Student: The site on this STAS/SEC14 domain-containing protein from Nisaea mixes exposed aromatic rings with charged side chains and loop backbone. How can a small binder cover the greasy parts without stranding polar groups away from water?

The target sequence is MSPLDRNDPAPDAAQNFSWSIDREQKLLLIEIRDGFSDYDLLKYIPRIWEDNPEVIWCNTVVDHRGTFGPTDWTWGALEKLGKQWAEFEQGQNPGTRVAIVTDNYWLTLLVNKALGFIFPGSRFRCFKEIHPAMSWAADDEAPEED

The starting minibinder is MSDKEFFRVFGYFIDKFAKFEGIEETLLKLADLIEKDEYDKALEVMREFAENNGYSFDEFVKDVLN

A model of the two together, with the target as the first chain:
Amino acid sequence: MSPLDRNDPAPDAAQNFSWSIDREQKLLLIEIRDGFSDYDLLKYIPRIWEDNPEVIWCNTVVDHRGTFGPTDWTWGALEKLGKQWAEFEQGQNPGTRVAIVTDNYWLTLLVNKALGFIFPGSRFRCFKEIHPAMSWAADDEAPEED
Amino acid sequence: MSDKEFFRVFGYFIDKFAKFEGIEETLLKLADLIEKDEYDKALEVMREFAENNGYSFDEFVKDVLN
């Protein structure tokens, strides 16, 4: 069941993405849809971290299957987000996993070749389906606290 | 040029040229070269595209990497 099945109205930007935290599995779940922009990326993703600092130790699944064309977010915004993450986590993230779910060849190439330069402390992997991504991200290799 | 610098140039190239005519064919060439780790050839493909559209690739790279 999608987190978006709640009755509460969402802010305008929230209709382009949703998120939840499974605290038992230490797993941050993000779903990206068409229209998710640089503004959304740089305003709302850091807000998740600020409101929920435990995400430093969470693995992440980003479900990007709901986008059907060129992204509205840019490399420049992604670089800025990487700097914000580095300032927020301050070396405490010990190599959490980030699974990206997409059929998009370009996003797959970006993930496989480039995202490690923006987020050097994280481990990225692409998947075409949500269940293998969830299994990989929920593996008990999840980073431990000190 | 390091791999990190290359991907920064590539990322900002996409940002700048995403809506230009012919970009889709150019991105397919770049994807194939990048998948094969042929980064020098990928830089030349980006240079040709930028310069055919009236932009100095040397200045573009300098701006990205400063």

Tutor: The binder starts with two helices against the site. On the first, Phe7 meets the target's Lys113, Ala114 and Phe117, while Arg8, Tyr12 and Asp15 face the stretch from Thr74 to Glu79. The second covers the target's Tyr105, Trp106 and Leu109. Every residue we discuss from 70 upward is the target's; lower numbers are the binder's. All structures and changes in binding here are computed, and none has been checked by measurement.

Student: Each trial alters the template, our best design so far. Does D32K leave binding intact?

Tutor: Yes, predicted binding is essentially untouched. Neither Asp32 nor Lys32 on the second helix makes steady contact with the target, which probably explains why reversing the charge matters so little. The template stays.

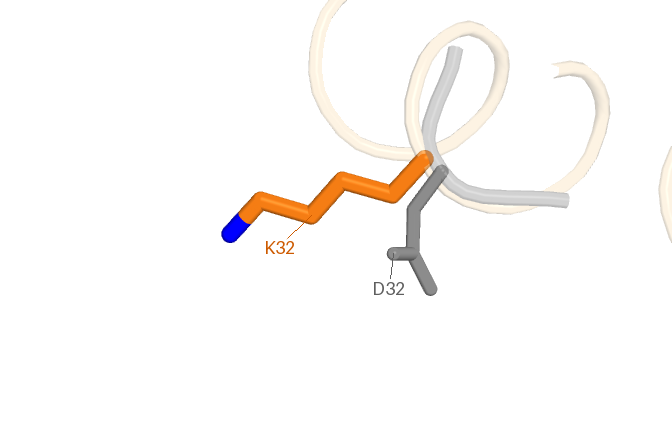
D32K is shown with the old side chain gray and the new one orange; target residues, blue in these close-ups, are too distant to appear here. Here and below, any dashes link polar atoms that lie close in one sampled model; the text counts only contacts that most of the models share.

Student: Following I14K and E35D, how does the binder compare with the template?

Tutor: It is predicted to bind better, so both mutations carry forward. Ile14 on the first helix had no steady partner, whereas Lys14 rests against the target's Pro70 and hydrogen-bonds to the backbone of Pro70 and Trp73. Its long chain and amine suit a loop with exposed carbonyls. Asp35 trades the Glu35 hydrogen bond to Tyr105 for contact with Leu109. Elsewhere, Phe7 reaches Trp75, Leu27 reaches Pro70, and Ala31 forms a backbone hydrogen bond with Tyr105. This trial cannot divide the credit between the mutations.

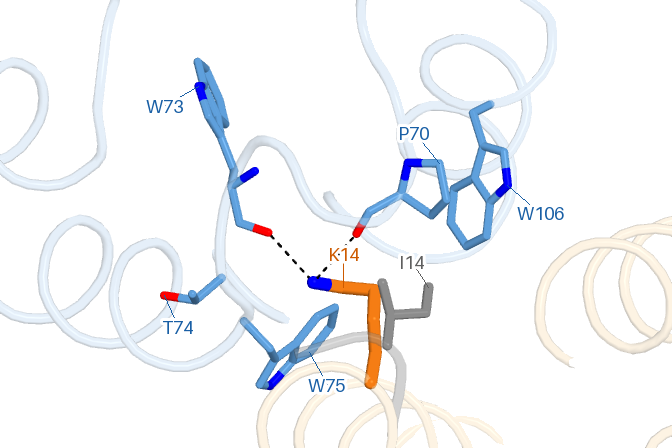
I14K is shown with the target's Pro70, Trp73, Thr74, Trp75 and Trp106.

Student: If we make K14A and A31T, do we lose affinity?

Tutor: Yes, predicted affinity falls. Ala14 cannot reach the loop and only grazes Trp106. Thr31 adds contact with Leu109 but lacks the backbone bond Ala31 made to Tyr105. Either change could be responsible, and neither is kept.

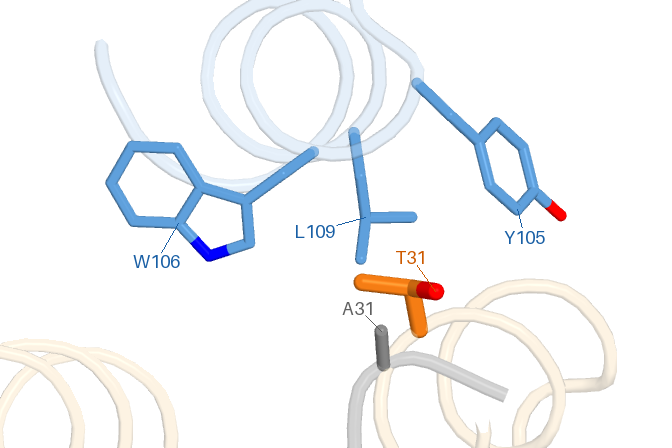
A31T is shown with the target's Tyr105, Trp106 and Leu109.

Student: Does K14M alone leave binding intact?

Tutor: No, it impairs predicted binding. Methionine is long and flexible like lysine, but cannot donate those hydrogen bonds, and it finds no steady partner. The contacts Phe7, Leu27 and Ala31 gained earlier also vanish, suggesting that Lys14 helps seat both helices.

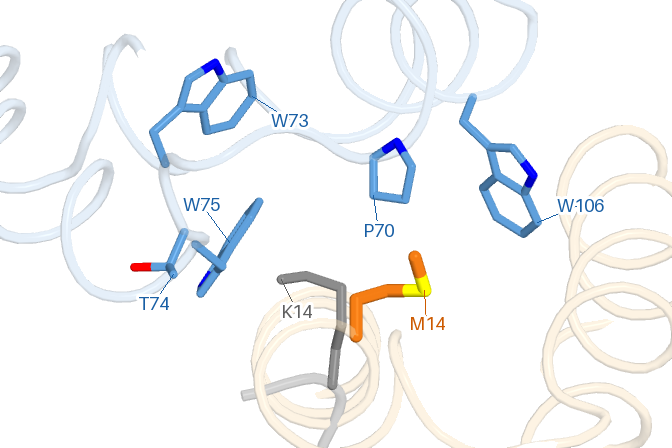
K14M is shown beside the target's Pro70, Trp73, Thr74, Trp75 and Trp106.

Student: Following F10V and K14Y, how does the binder compare?

Tutor: Its modelled binding is comparable, so the template stands. Val10 touches the target's Trp106, as Phe10 did. Tyr14 gives up lysine's bonds but hydrogen-bonds to the Thr71 backbone and lies against Trp106, which the binder's Leu30 now meets too. Another donor may therefore serve at position 14, though tyrosine is seen only alongside the smaller Val10.

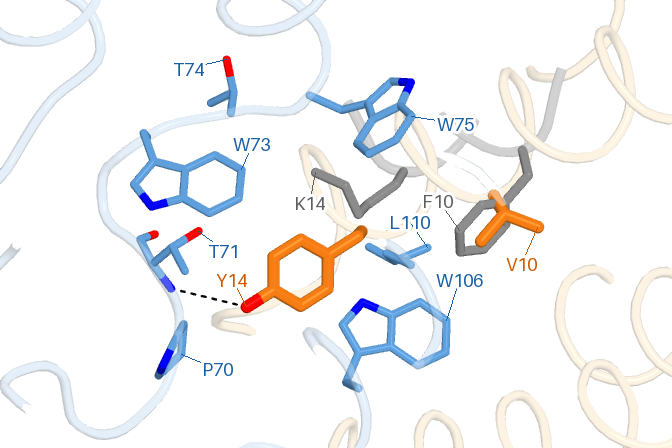
K14Y and F10V are shown with the target's Pro70, Thr71, Trp73, Trp75 and Trp106.

Student: If we make K14L, do we lose affinity?

Tutor: Yes, it is expected to fall. Like methionine, leucine makes no steady contact, and the same supporting contacts disappear. Hydrophobic bulk alone seems a poor match for this loop, so Lys14 stays.

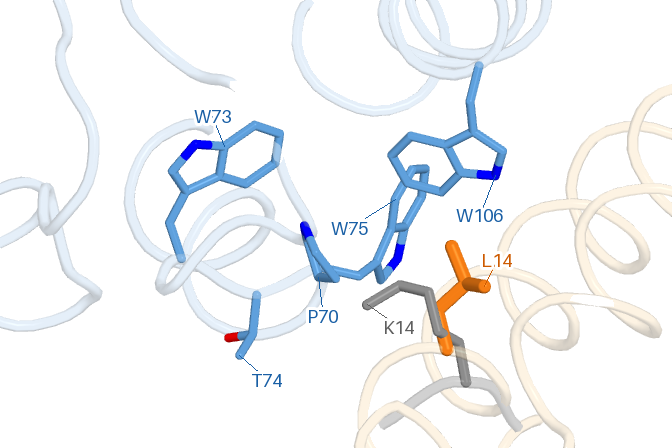
K14L is shown near the target's Pro70, Trp73, Thr74, Trp75 and Trp106.

Student: Do F7Q and D15Q leave binding intact?

Tutor: No, predicted binding is severely impaired. In the template, Phe7 sits among Trp75, Lys113, Ala114 and Phe117, while Asp15 accepts hydrogen bonds from the backbone of Trp75 and Gly76. Glutamine would make the first position polar and the second longer and uncharged. The variant has no reliable placement on the target, so its contacts cannot tell us which change matters more.

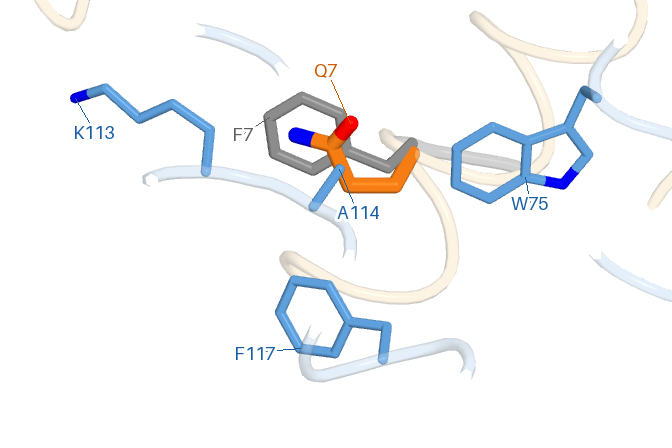
F7Q is shown with the variant laid onto the earlier design's pose, near the target's Trp75, Lys113, Ala114 and Phe117.

Student: Following D35F and D37F, how does the binder compare?

Tutor: It binds far worse in the prediction. Phe35 spreads across Tyr105, Leu109 and Lys113, but Phe37, in the loop after the second helix, merely brushes Lys113, with which Asp37 formed a salt bridge. Lys14 also loses hold of Pro70. Extra greasy contact apparently fails to offset these losses.

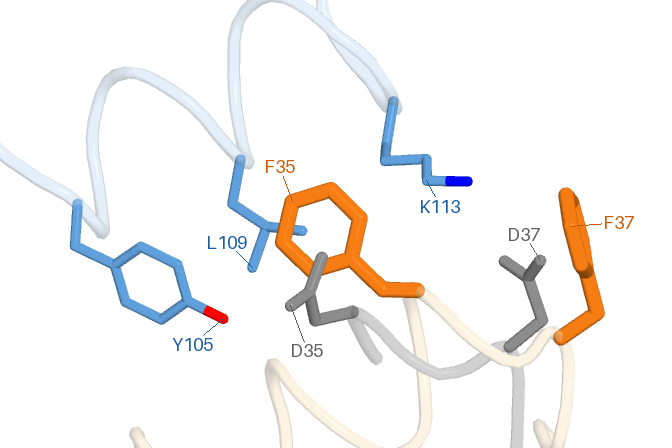
D35F and D37F are shown with the target's Tyr105, Leu109 and Lys113.

Student: If we make A31E and D35E, do we lose affinity?

Tutor: Yes, computed affinity drops. Glu35 regains the hydrogen bond to Tyr105, but Glu31 loses alanine's backbone bond to it and puts a charge against Tyr105, Trp106 and Leu109. Lys14 shifts from Pro70 toward Trp106. Crowding a carboxylate into that hydrophobic patch is a plausible cause, though it is not tested alone.

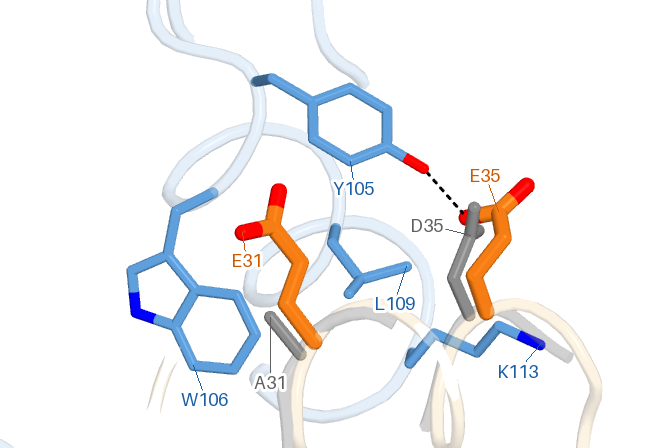
A31E and D35E are shown with the target's Tyr105, Trp106, Leu109 and Lys113.

Student: Do F10L and G11P leave binding intact?

Tutor: No, they greatly weaken predicted binding. Leu10 keeps the contact with Trp106, and Pro11 touches Trp75 more than glycine did. However, proline lacks the backbone NH that a helix needs and may distort this one. That would fit Phe7 leaving Trp75 and Lys14 leaving Pro70, though leucine could contribute.

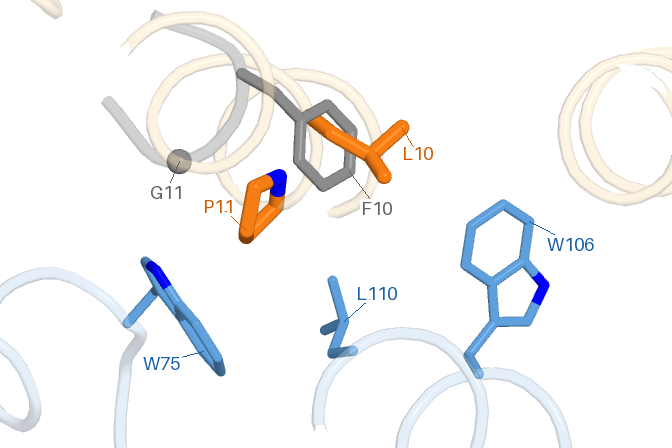
F10L and G11P are shown with the target's Trp75, Trp106 and Leu110.

Student: Following D35L, how does the binder compare?

Tutor: It is predicted to bind about equally well. Leu35 keeps the contact with Leu109 and adds Tyr105, while the backbone bond from Ala31 is lost. Position 35 evidently does not require a charge, but the template is unchanged.

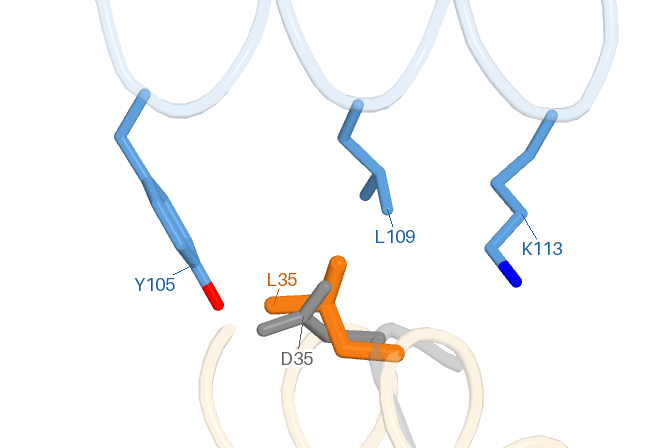
D35L is shown with the target's Tyr105, Leu109 and Lys113.

Student: If we make R8M and D15T, do we lose affinity?

Tutor: Yes, modelled affinity falls sharply. Met8 touches Trp75 but cannot replace the salt bridge between Arg8 and the target's Glu79. Thr15 hardly reaches Thr74 and lacks aspartate's bonds to the Trp75 and Gly76 backbone, where a negative charge suits the start of a helix. Tyr12 and Lys14 lose contacts too, so this polar network seems to loosen as a whole.

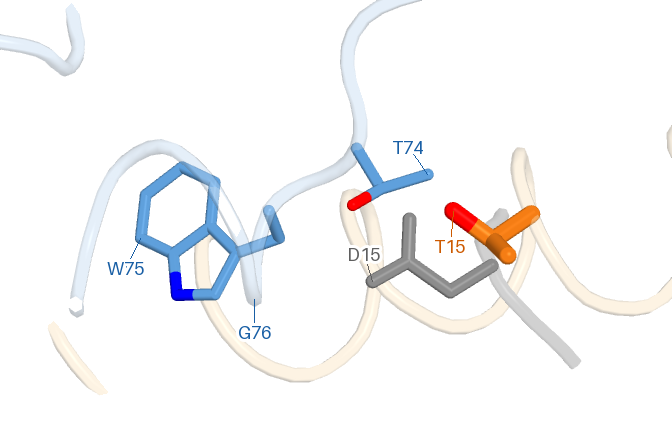
D15T is shown with the target's Thr74, Trp75 and Gly76.

Student: Do Y12K and K14M leave binding intact?

Tutor: No, predicted binding suffers badly. Tyr12 laid its ring across Trp75, Gly76 and Glu79 and hydrogen-bonded to Glu79; Lys12 only skims them. Met14 again has no steady partner. The setback is larger than with K14M alone, suggesting that the tyrosine matters too.

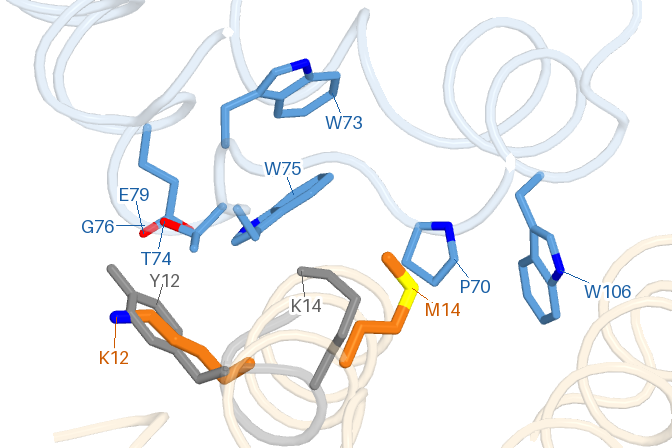
Y12K and K14M are shown with the target's Pro70, Trp73, Trp75, Gly76 and Glu79.

Student: Following F7L, how does the binder compare?

Tutor: Its predicted binding is similar, and the template keeps Phe7. Leu7 still meets Lys113, Ala114 and Phe117, although it misses Trp75, and Ile34 slips off Leu109. This spot appears to accept a sizeable hydrophobic side chain without a ring.

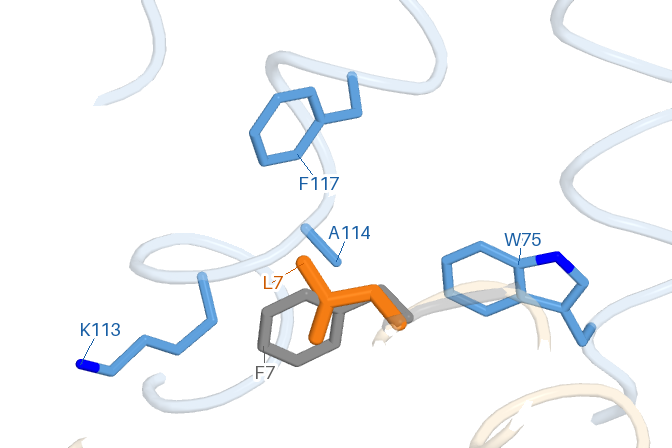
F7L is shown with the target's Trp75, Lys113, Ala114 and Phe117.

Student: If we make Y12K and D35M, do we lose affinity?

Tutor: Yes, it is predicted to decline. Lys12 forms a salt bridge with Glu79 and touches Trp75, but no longer covers Gly76. Met35 lies along Tyr105, Leu109 and Lys113. Since leucine is tolerated at 35, losing the tyrosine ring is the likelier cause, even with a new charge pair.

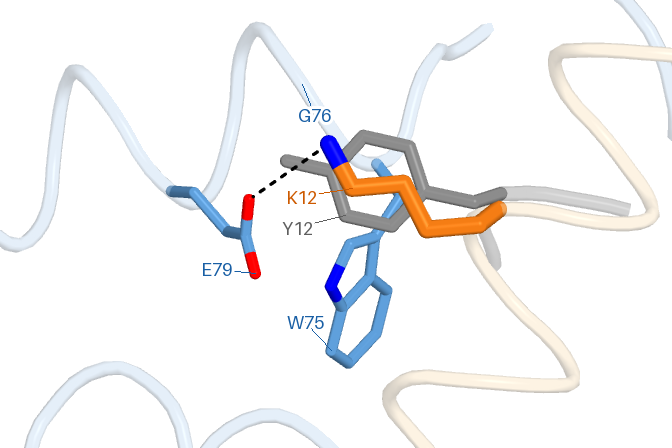
Y12K is shown with the target's Trp75, Gly76 and Glu79.

Student: Do E24Y and D35E leave binding intact?

Tutor: Yes, and they improve it in the prediction, giving a new template. Glu24 on the second helix had no steady contact, whereas Tyr24 rests on the target's Pro70, a favorable pairing of rings. Glu35, the starting residue again, leaves Leu109 and reaches Tyr105 with a hydrogen bond. Neither mutation is isolated, but this result makes Glu31 the stronger suspect in the earlier A31E and D35E trial.

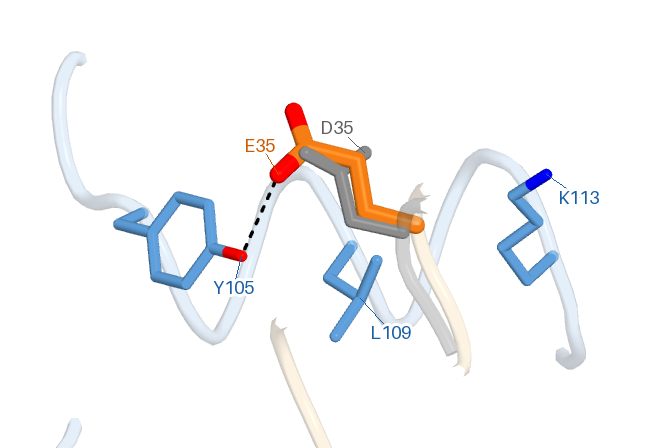
D35E is shown with the target's Tyr105, Leu109 and Lys113.

Student: Following I23A, how does the binder compare?

Tutor: It is expected to bind better and becomes the template. Neither Ile23 nor Ala23 steadily touches the target, so direct contacts do not explain the gain. Nearby, Ala18 now meets Pro70, Lys19 meets Thr71, and Tyr24 hydrogen-bonds to Trp106. Perhaps the smaller side chain lets this end of the binder settle closer.

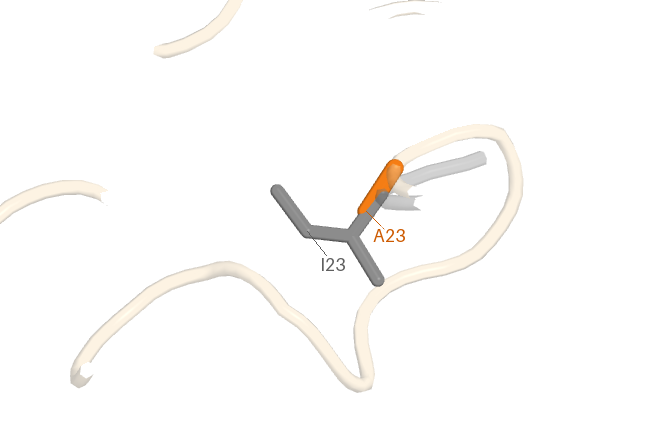
I23A is shown with no target residue near enough to be drawn.

Student: If we make Y12K and K14A, do we lose affinity?

Tutor: Yes, predicted affinity falls steeply. Lys12 pairs with Glu79 but lacks tyrosine's broad coverage, and Ala14 abandons Pro70 and Trp73. The new contacts from Ala18, Lys19 and Tyr24 go as well, so they may depend on the first helix staying anchored.

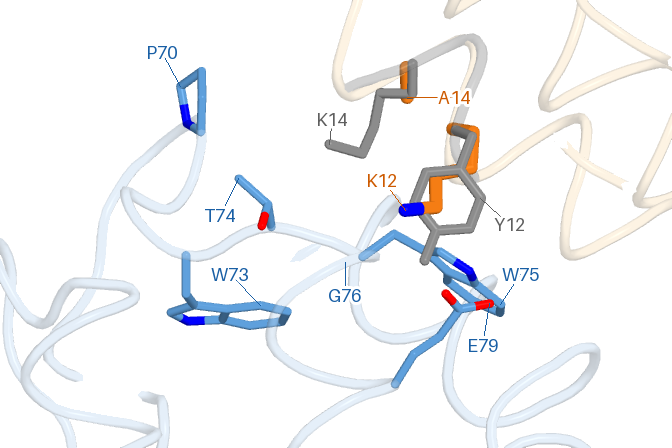
Y12K and K14A are shown with the target's Pro70, Trp73, Trp75, Gly76 and Glu79.

Student: Which design comes out best overall?

Tutor: The one carrying I14K, I23A and E24Y, with Glu35 restored. It is predicted to bind far better than the starting design, with a confidently modelled interface.

Its sequence is MSDKEFFRVFGYFKDKFAKFEGAYETLLKLADLIEKDEYDKALEVMREFAENNGYSFDEFVKDVLN

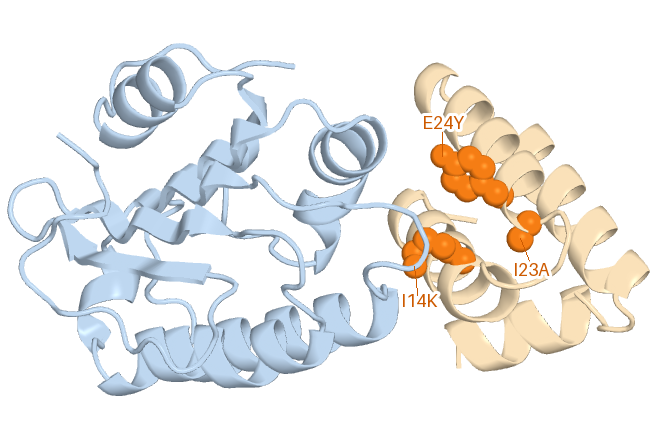
The whole final complex is shown with the target pale blue, the binder pale orange, and side chains that differ from the start as orange spheres.

Student: So what does this target want from a binder?

Tutor: The predictions favor hydrophobic cover held in place by well-positioned polar groups. On the binder's first helix, that means phenylalanine or leucine at 7 against the target's Phe117, Arg8 and Tyr12 toward Glu79, and Asp15 at the Trp75 and Gly76 backbone. Position 14 favors a long hydrogen-bond donor for the Pro70 loop, with lysine best supported.

On the second helix, they favor a small residue at 23, Tyr24 and Leu27 against Pro70 and Trp106, and Ala31 against Tyr105 and Trp106. Position 35 is more forgiving, and Asp37 just beyond pairs with Lys113.

They disfavor purely nonpolar residues at 14, lysine at 12, larger polar residues at 31, proline within the first helix, and trading salt bridges for greasy contact. Apart from the warning at 14, these rest on paired mutations and are less certain.